Substitutions in a minibinder against Acanthamoeba CSP 21

The target is the putative cyst specific protein CSP 21 from Acanthamoeba castellanii.

Target sequence: MSYWRPVSQSRKDEEETPAVDIVCVDGSEGADRAMQFALRETPPDHRLMLLFGAYVPHKEELSWGTFSVSSMREGHYWDKELPDVYIKYTDMCQKAGRKCDFIHFHFDRMSKFGDSVCSIADRHHAQNVILARRRRSERSFLGRFLGSGSQAVVDRCGDIPITLVTVKPDESK

Starting binder sequence: MRPVLLDVYPQKDGTAKAVFFDGKEFIVKAKPNDPNEREAVFDYDNKRYEILIMDDGDIIIDTFEKDKR

Folding the sequences together gives this model.
């Protein structure tokens, strides 16, 4: 008589599948601090996944075989920061001796940004989503009109733990 | 120069074109994964790319390192 579970059902999969932590990156100083926090504070045997949202507000209806699809025209509206973001943050992983995966997705509004982050986190069973949040006193005049990606994630991720890394304006050292 | 996958563009013949920052392009098949979702998978330069392409044109690109073998 055995109380052991089938190996293929749970235990073997858990041992071979590392836990996942997610960091949202965008090239900003806040994202740099969130990334540094993640490298310092997450267990090194966790899989660290870097998420980048590319802002793509303009799409066209295009032919795709026998379908129509709403897609960006080739070559003109992709987010030009993507290569620099990819290189910068994957270099941080390499210097820290940490393997990281990189994920990017499109969004056209902050609610879609939040939905996409949370959907990706759920798909990968992420234990934590780490991102930067600027304090109100740190926001530029224009930043007050653009909205908050971190707030969109907080509003939409439900049960997924979220870590907000705050940028301090007056840190004396 | 490290390759960076910029985007994937639907093609008229039903394939998808993957475009890298350094100018390399690949035509990949997008296979049904779900009624509103197609998937393309390919390897390039010791990385695995898993791409989800939605009917509304949303794209999610996962880049995995392959060197654990």
């Amino acid at each position: 008589m055995s109380y052991w579970r089938p190996v293929s059902q749970s235990r073997k999969d858990e041992e071979e599948t590392p836990a996942v932590d997610i960091v949202c990156v965008d090239g900003s100083e806040g994202a740099d601090r969130a990334m540094q926090f993640a490298l310092r504070e997450t267990p090194p045997d966790h899989r660290l996944m870097l998420l980048f949202g590319a802002y793509v507000p303009h799409k066209e209806e295009l032919s795709w075989g026998t379908f129509s699809v709403s897609s960006m025209r080739e070559g003109h509206y992709w987010d030009k920061e993507l290569p620099d973001v990819y290189i910068k943050y994957t270099d941080m992983c390499q210097k820290a001796g940490r393997k990281c995966d990189f994920i990017h997705f499109h969004f056209d509004r902050m609610s879609k940004f939040g939905d996409s982050v949370c959907s990706i986190a759920d798909r990968h069973h992420a234990q934590n989503v780490i991102l930067a949040r600027r304090r109100r006193s740190e926001r530029s005049f224009l930043g007050r009109f653009l909205g908050s990606g971190s707030q969109a994630v907080v509003d939409r991720c439900g049960d997924i733990p979220i870590t907000l890394v705050t940028v301090k304006p007056d840190e004396s050292k | 120069m490290r390759p960076v996958l910029l985007d994937v563009y639907p093609q008229k013949d039903g394939t998808a074109k993957a475009v890298f920052f350094d100018g390399k392009e690949f035509i990949v098949k997008a296979k049904p994964n779900d009624p509103n979702e197609r998937e393309a998978v390919f390897d390039y330069d010791n990385k695995r790319y898993e791409i989800l392409i939605m009917d509304d044109g949303d794209i999610i690109i996962d880049t995995f390192e392959k060197d654990k073998r």

All structures and binding effects described here are computed predictions, not experimental measurements.

Q: Does the binder mutant Thr63Val outperform its parent, the starting design, at binding?

A: No, it is predicted to underperform. The binder's Thr63 sits in a strand, making a backbone hydrogen bond with the target's Phe102 and resting against it. Valine has a similar shape, with a methyl replacing the hydroxyl, yet the mutant cannot be placed reliably on the target. The hydroxyl may matter, though the contacts do not show how.

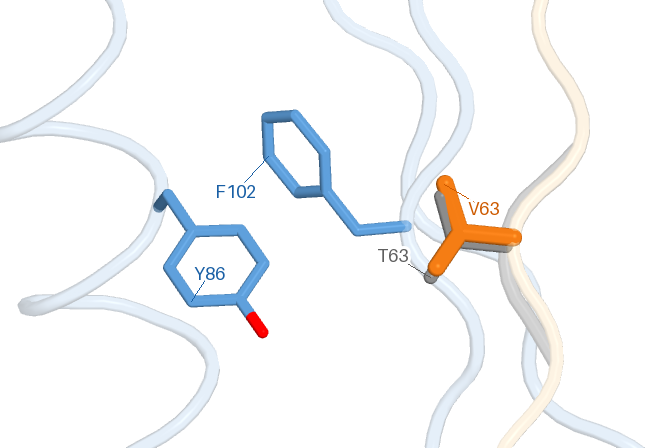
Thr63Val, with the old side chain in gray, the new one in orange, and the target's Tyr86 and Phe102 in blue. Throughout, dashed lines are the polar contacts of just the one model drawn; a bond that most other predictions lack is treated as absent in the text.

Q: Is binding impaired by Tyr9Phe?

A: No, predicted binding is preserved. Tyr9, in the binder's first strand, lies against the target's Met72, Arg73 and Glu74. Phenylalanine, lacking the hydroxyl, keeps only the Met72 contact, which suggests that the others contribute little here. With no gain, the parent stays.

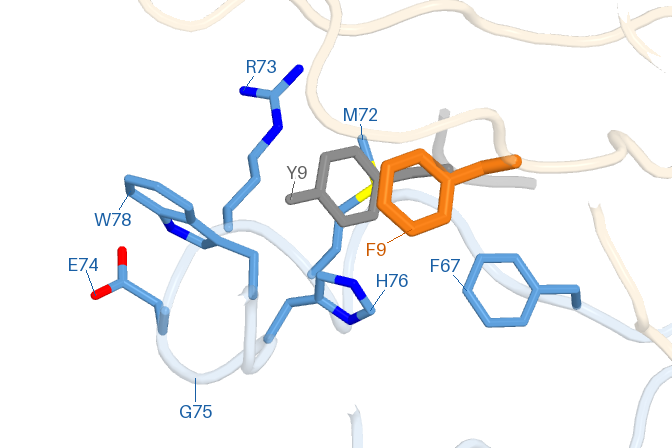
Tyr9Phe, shown with target residues including Met72, Arg73 and Glu74.

Q: What verdict describes the binding consequence of Leu5Pro/Leu52Pro?

A: Decline, and the predicted drop is large. The binder's Leu5, in a loop, only grazes the target's Leu82 and His104, while its Leu52, in a strand, leans on the target's Arg123. The mutant has no dependable bound arrangement. Proline restricts the backbone and lacks an amide hydrogen, so a disrupted strand is plausible, but neither substitution can be blamed separately.

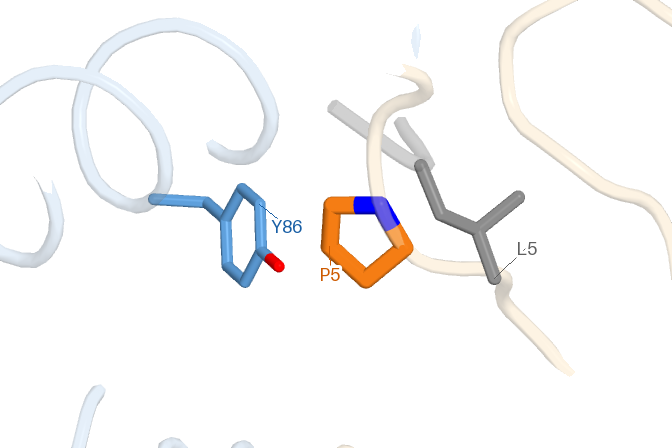
Leu5Pro, shown with the target's Tyr86.

Q: Suppose we swap in Arg38Phe. Is that an upgrade for binding?

A: No, it is modelled as a severe downgrade. From a binder strand, Arg38 lies against the target's Trp64 and Phe67. Another aromatic ring might seem a natural partner, but no convincing complex emerges. Arginine offers reach, flexibility and a positive charge that can attract ring faces, and the site may depend on any of these.

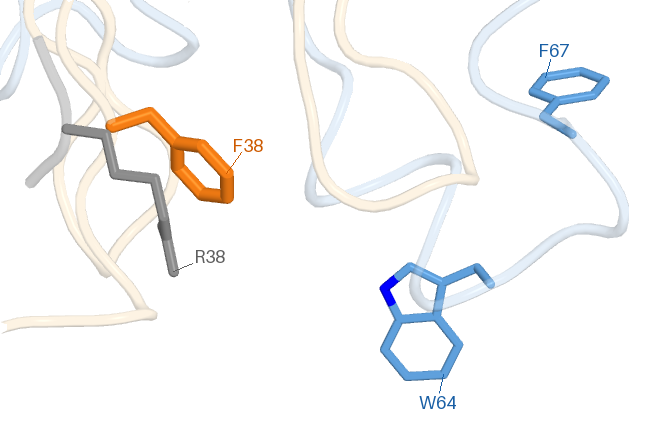
Arg38Phe beside the target's Trp64 and Phe67.

Q: How does Lys17Tyr affect the binder's affinity for the target?

A: Predicted affinity decreases. Lys17, in the binder's second strand, touches the target's Glu74 and forms a salt bridge with it. Neutral tyrosine cannot replace that charge pairing, a plausible cause of the decline, although the mutant's position is too uncertain to assign new contacts.

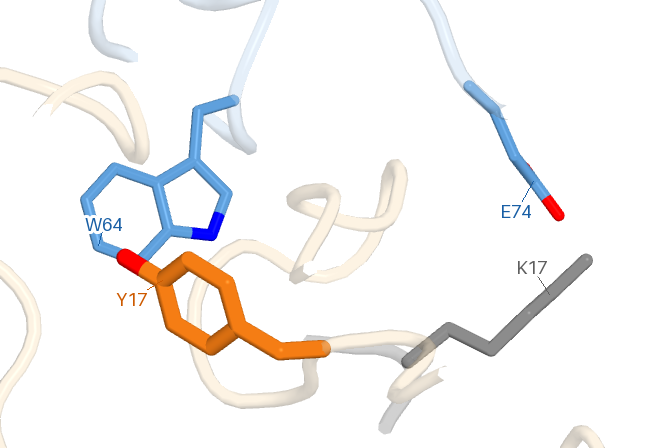
Lys17Tyr laid onto the parent's pose, with the target's Trp64 and Glu74.

Q: Does Gln11Asp/Arg38Gln outperform the parent?

A: No, it is predicted to underperform badly. The binder's Gln11, in the first strand, only brushes the target's Ser63, Trp64, Gly65 and Glu74, and aspartate could be repelled by that glutamate. Meanwhile, glutamine at binder position 38 removes the positive charge beside the target's Trp64 and Phe67. No trustworthy pose results. This fits a preference for Arg38, but the two effects cannot be separated.

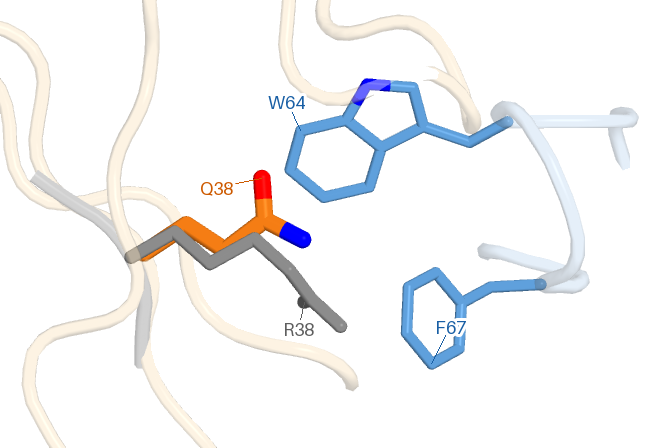
Arg38Gln laid onto the parent's pose, with the target's Trp64 and Phe67.

Q: Is binding impaired by Asp62Ser?

A: Not at all; predicted binding is greatly enhanced, and this mutant becomes the parent. Asp62, in the binder strand that pairs with the target, contacts the target's Ile103 and hydrogen bonds to its His124. Serine only skims the target's Phe102 and Ile103, and the binder's Thr63 stops packing against Phe102. Fewer contacts do not explain a gain. Perhaps partly burying aspartate's charge costs more than its hydrogen bond repays, while a small, neutral, polar side chain fits comfortably.

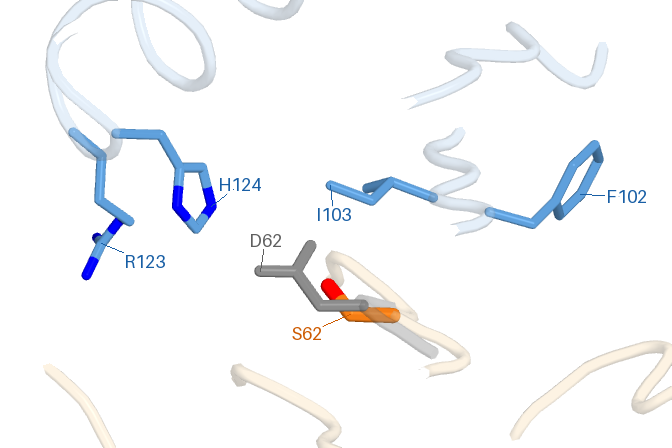
Asp62Ser with the target's Phe102, Ile103, Arg123 and His124.

Q: What does Glu37Gly mean for binding?

A: Decline, predicted to be steep. The binder's Glu37, a strand residue, forms a salt bridge with the target's Arg123, whereas glycine makes no lasting contact. The binder also shifts: its Leu6 loses a backbone hydrogen bond to the target's His104, and its Tyr9 and Lys17 stop resting on the target's Glu74. The salt bridge may hold the binder in position, and glycine may also loosen the strand.

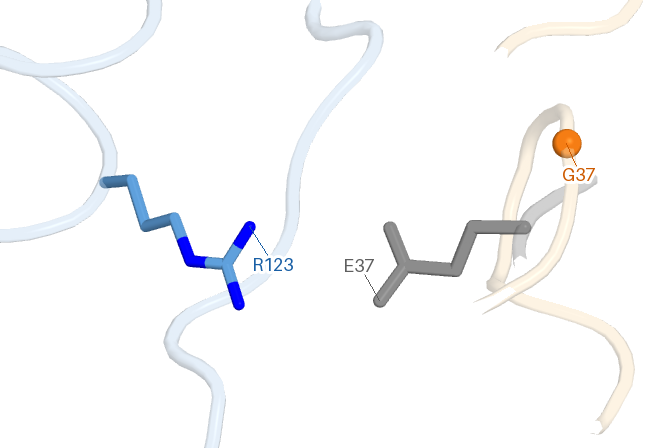
Glu37Gly beside the target's Arg123.

Q: Suppose we try Leu6Met. Is that an upgrade?

A: No, the prediction is more of a wash, so leucine stays. In the binder's first strand, Leu6 nestles against the target's Trp78 and Pro83. Methionine meets the target's Tyr77 instead and keeps the backbone hydrogen bond to its His104. The binder's Phe21 gains contact with the target's Leu82, while the binder's Asp67 loses a salt bridge to the target's Lys99. These exchanges seem to cancel.

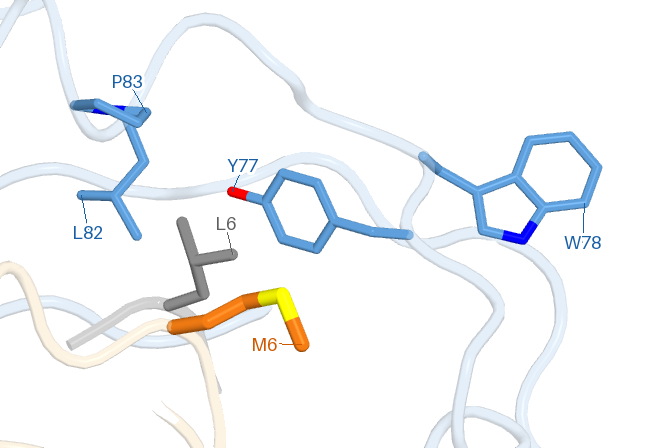
Leu6Met with the target's Tyr77, Trp78, Leu82 and Pro83.

Q: What is the effect of Phe21Leu on affinity?

A: Computed affinity increases, giving a new parent. Phe21, in a binder loop, touches the target's Trp78 and Pro83, while leucine touches only Pro83. The binder's Tyr9 trades contact with the target's Glu74 for a hydrogen bond to the backbone of the target's Tyr77. The binder's Arg2 and Leu6 lose hydrogen bonds to the target's Ile87 and His104, respectively. The smaller side chain may let its neighbours settle better, though the contact changes are mixed.

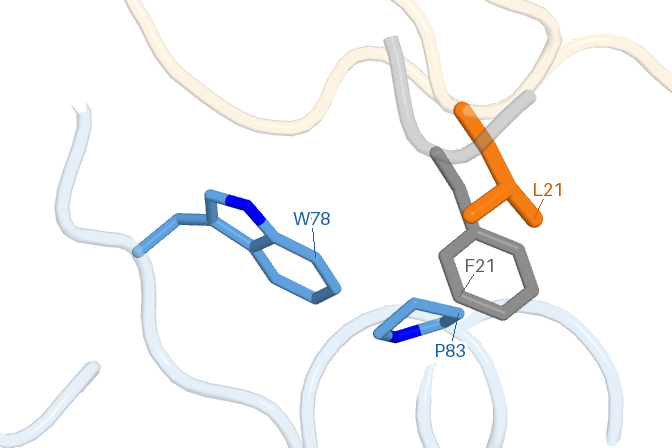
Phe21Leu beside the target's Trp78 and Pro83.

Q: Does Asp22Asn/Ile61Ala outperform the parent at binding?

A: Yes, it is predicted to outperform, and both substitutions carry forward. Binder loop position 22 has no persistent target contact before or after. In the pairing strand, Ala61 keeps isoleucine's backbone hydrogen bond and packing with the target's His104. The binder shifts so that its Asp7 gains a hydrogen bond to His104, while its Pro10 and Leu21 leave the target's Val69 and Pro83. Less bulk may ease strand pairing, but removing the charge at position 22 could also contribute.

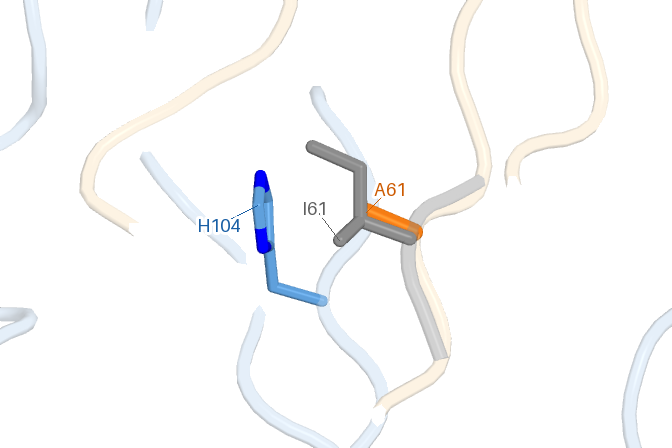
Ile61Ala beside the target's His104.

Q: Is binding impaired by Leu52Phe?

A: Yes, modelled binding is impaired. Both side chains lie against the target's Arg123, but with phenylalanine the binder's Glu37 loses its salt bridge to that arginine. The binder's Asp7 and Tyr9 also lose hydrogen bonds to the target's His104 and Tyr77, although its Leu21 returns to the target's Pro83. The larger ring may disturb how Arg123 is held.

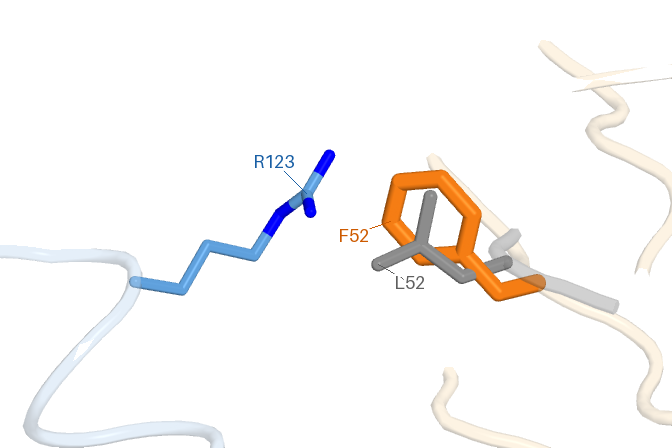
Leu52Phe beside the target's Arg123.

Q: Which verdict sums up the effect of Leu6Phe on binding?

A: Decline, according to the prediction. Phenylalanine keeps leucine's contact with the target's Pro83 but loses Trp78. The binder's Asp7 and Tyr9 give up their hydrogen bonds to the target's His104, His106 and Tyr77, while its Leu21 and Phe64 gain contact with the target's Pro83 and His124. Since methionine also leaves Trp78, without penalty, the likelier problem is a rigid ring displacing nearby polar contacts.

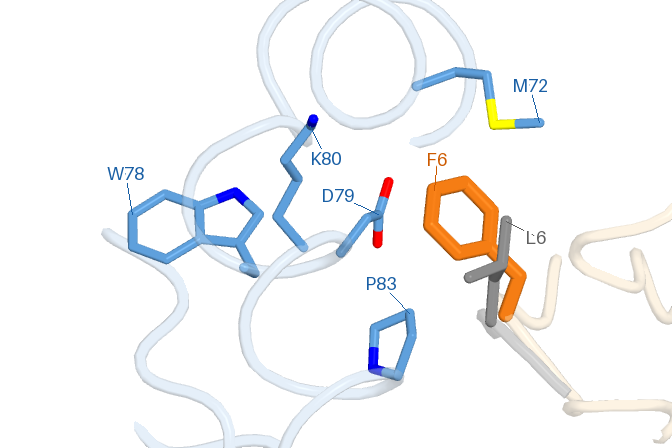
Leu6Phe with target residues including Trp78 and Pro83.

Q: Suppose someone swaps in Glu65Gln. Is that an upgrade for binding?

A: No, it is a large predicted downgrade. At the end of the binder's pairing strand, either residue makes a backbone hydrogen bond to the target's Asp101. However, the binder's Asp67 loses its salt bridge to the target's Lys99, and its Asp7 and Tyr9 lose their bonds to the target's His104 and Tyr77, while its Leu21 regains the target's Pro83. Negative charge near Lys99 may help secure this end, though the unchanged local contact does not explain so large a drop.

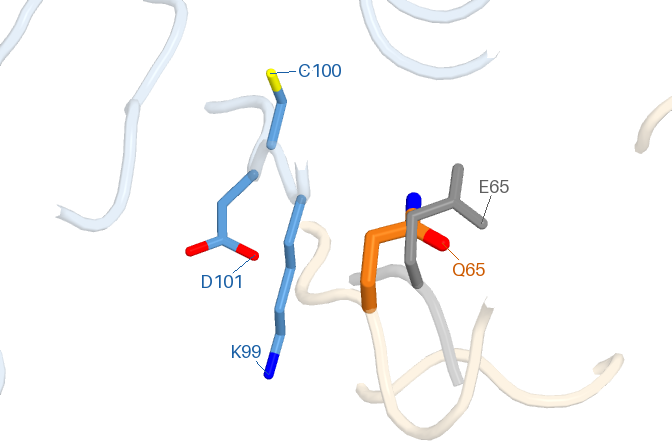
Glu65Gln with the target's Lys99, Cys100 and Asp101.

Q: How does affinity respond to Ala61Thr?

A: It is expected to decrease. Threonine keeps the backbone hydrogen bond with the target's His104 but loses alanine's packing there. The binder's Asp7 and Tyr9 lose their hydrogen bonds to the target's His104, His106 and Tyr77, and new contacts with the target's Trp78, Pro83 and His124 apparently do not compensate. Threonine, like isoleucine, branches next to the backbone, which suggests that this position prefers a small, unbranched residue.

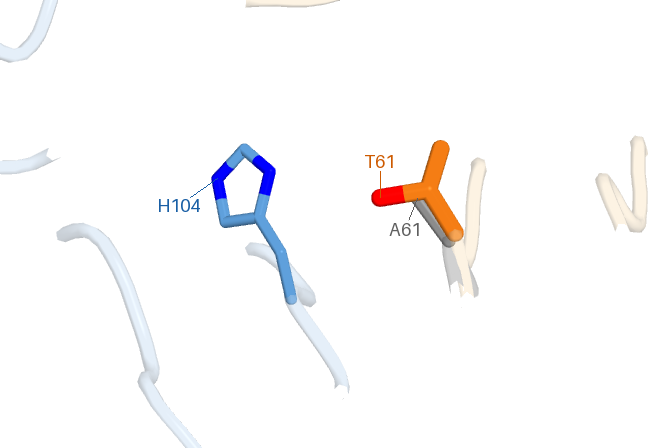
Ala61Thr beside the target's His104.

Q: Does Ser62Ala outperform the parent?

A: No, it underperforms in the prediction. Alanine settles against the target's Ile103, which the binder's serine only grazes, so closer contact is not enough. With serine favored over both aspartate and alanine, a reasonable inference is that this strand position benefits from a polar group without a charge.

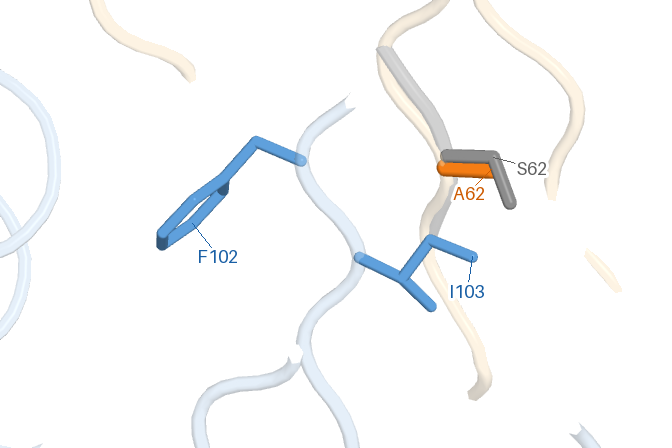
Ser62Ala with the target's Phe102 and Ile103.

Q: Is binding impaired by Ile59Pro?

A: Yes, predicted binding is severely impaired. Proline still touches the target's His106, as isoleucine does. The binder's Asp7 loses its hydrogen bond to the target's His104, and its Leu21 regains the target's Pro83. These modest changes hardly account for the drop; more probably, proline strains the pairing strand in which it sits.

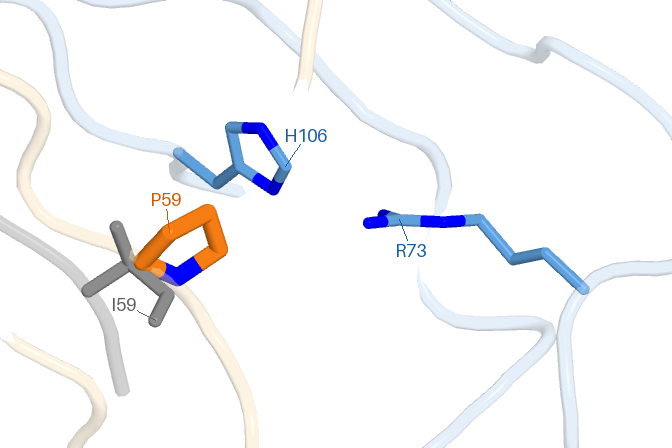
Ile59Pro with the target's Arg73 and His106.

The best design overall carries Phe21Leu/Asp22Asn/Ile61Ala/Asp62Ser. It is predicted to bind far better than the starting design, and its interface is modelled with confidence.

Final binder sequence: MRPVLLDVYPQKDGTAKAVFLNGKEFIVKAKPNDPNEREAVFDYDNKRYEILIMDDGDIIASTFEKDKR

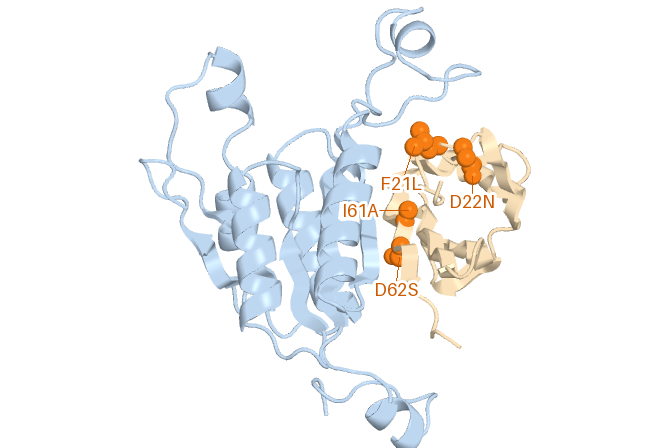
The whole final complex, with the target in pale blue, the binder in pale orange, and side chains that differ from the start as orange spheres.

What, then, does this target want? The predictions favor a binder strand that pairs with the target's Phe102 and His104 through the backbones of Thr63 and Ala61. Along it, they favor a small residue at 61, a small neutral polar one at 62, and threonine over valine at 63. The binder's hydrophobic Ile59, Ile60 and Phe64 meet the target's His106, Ile120 and Asp101.

Beside that strand, the binder's aliphatic Val4 and Leu6 cover the patch around the target's Pro83. The binder's Asp7 hydrogen bonds to the target's His104 and His106, and its Tyr9 to the target's backbone at Tyr77. Complementary charges complete the interface, with the binder's Arg2, Glu37, Asp58 and Asp67 pairing with the target's Asp91, Arg123, Lys112 and Lys99, respectively. The predictions also favor keeping the binder's Glu65, as well as Lys17 and Arg38, although those two are tested only in the starting design and are not among the final main contacts.

In the binder, the predictions argue against proline in the strands, phenylalanine in place of leucine at 6, 21 or 52, and removal of the acids at 37 and 65. Added contact is no guarantee of progress here, since each predicted gain includes a side chain becoming smaller.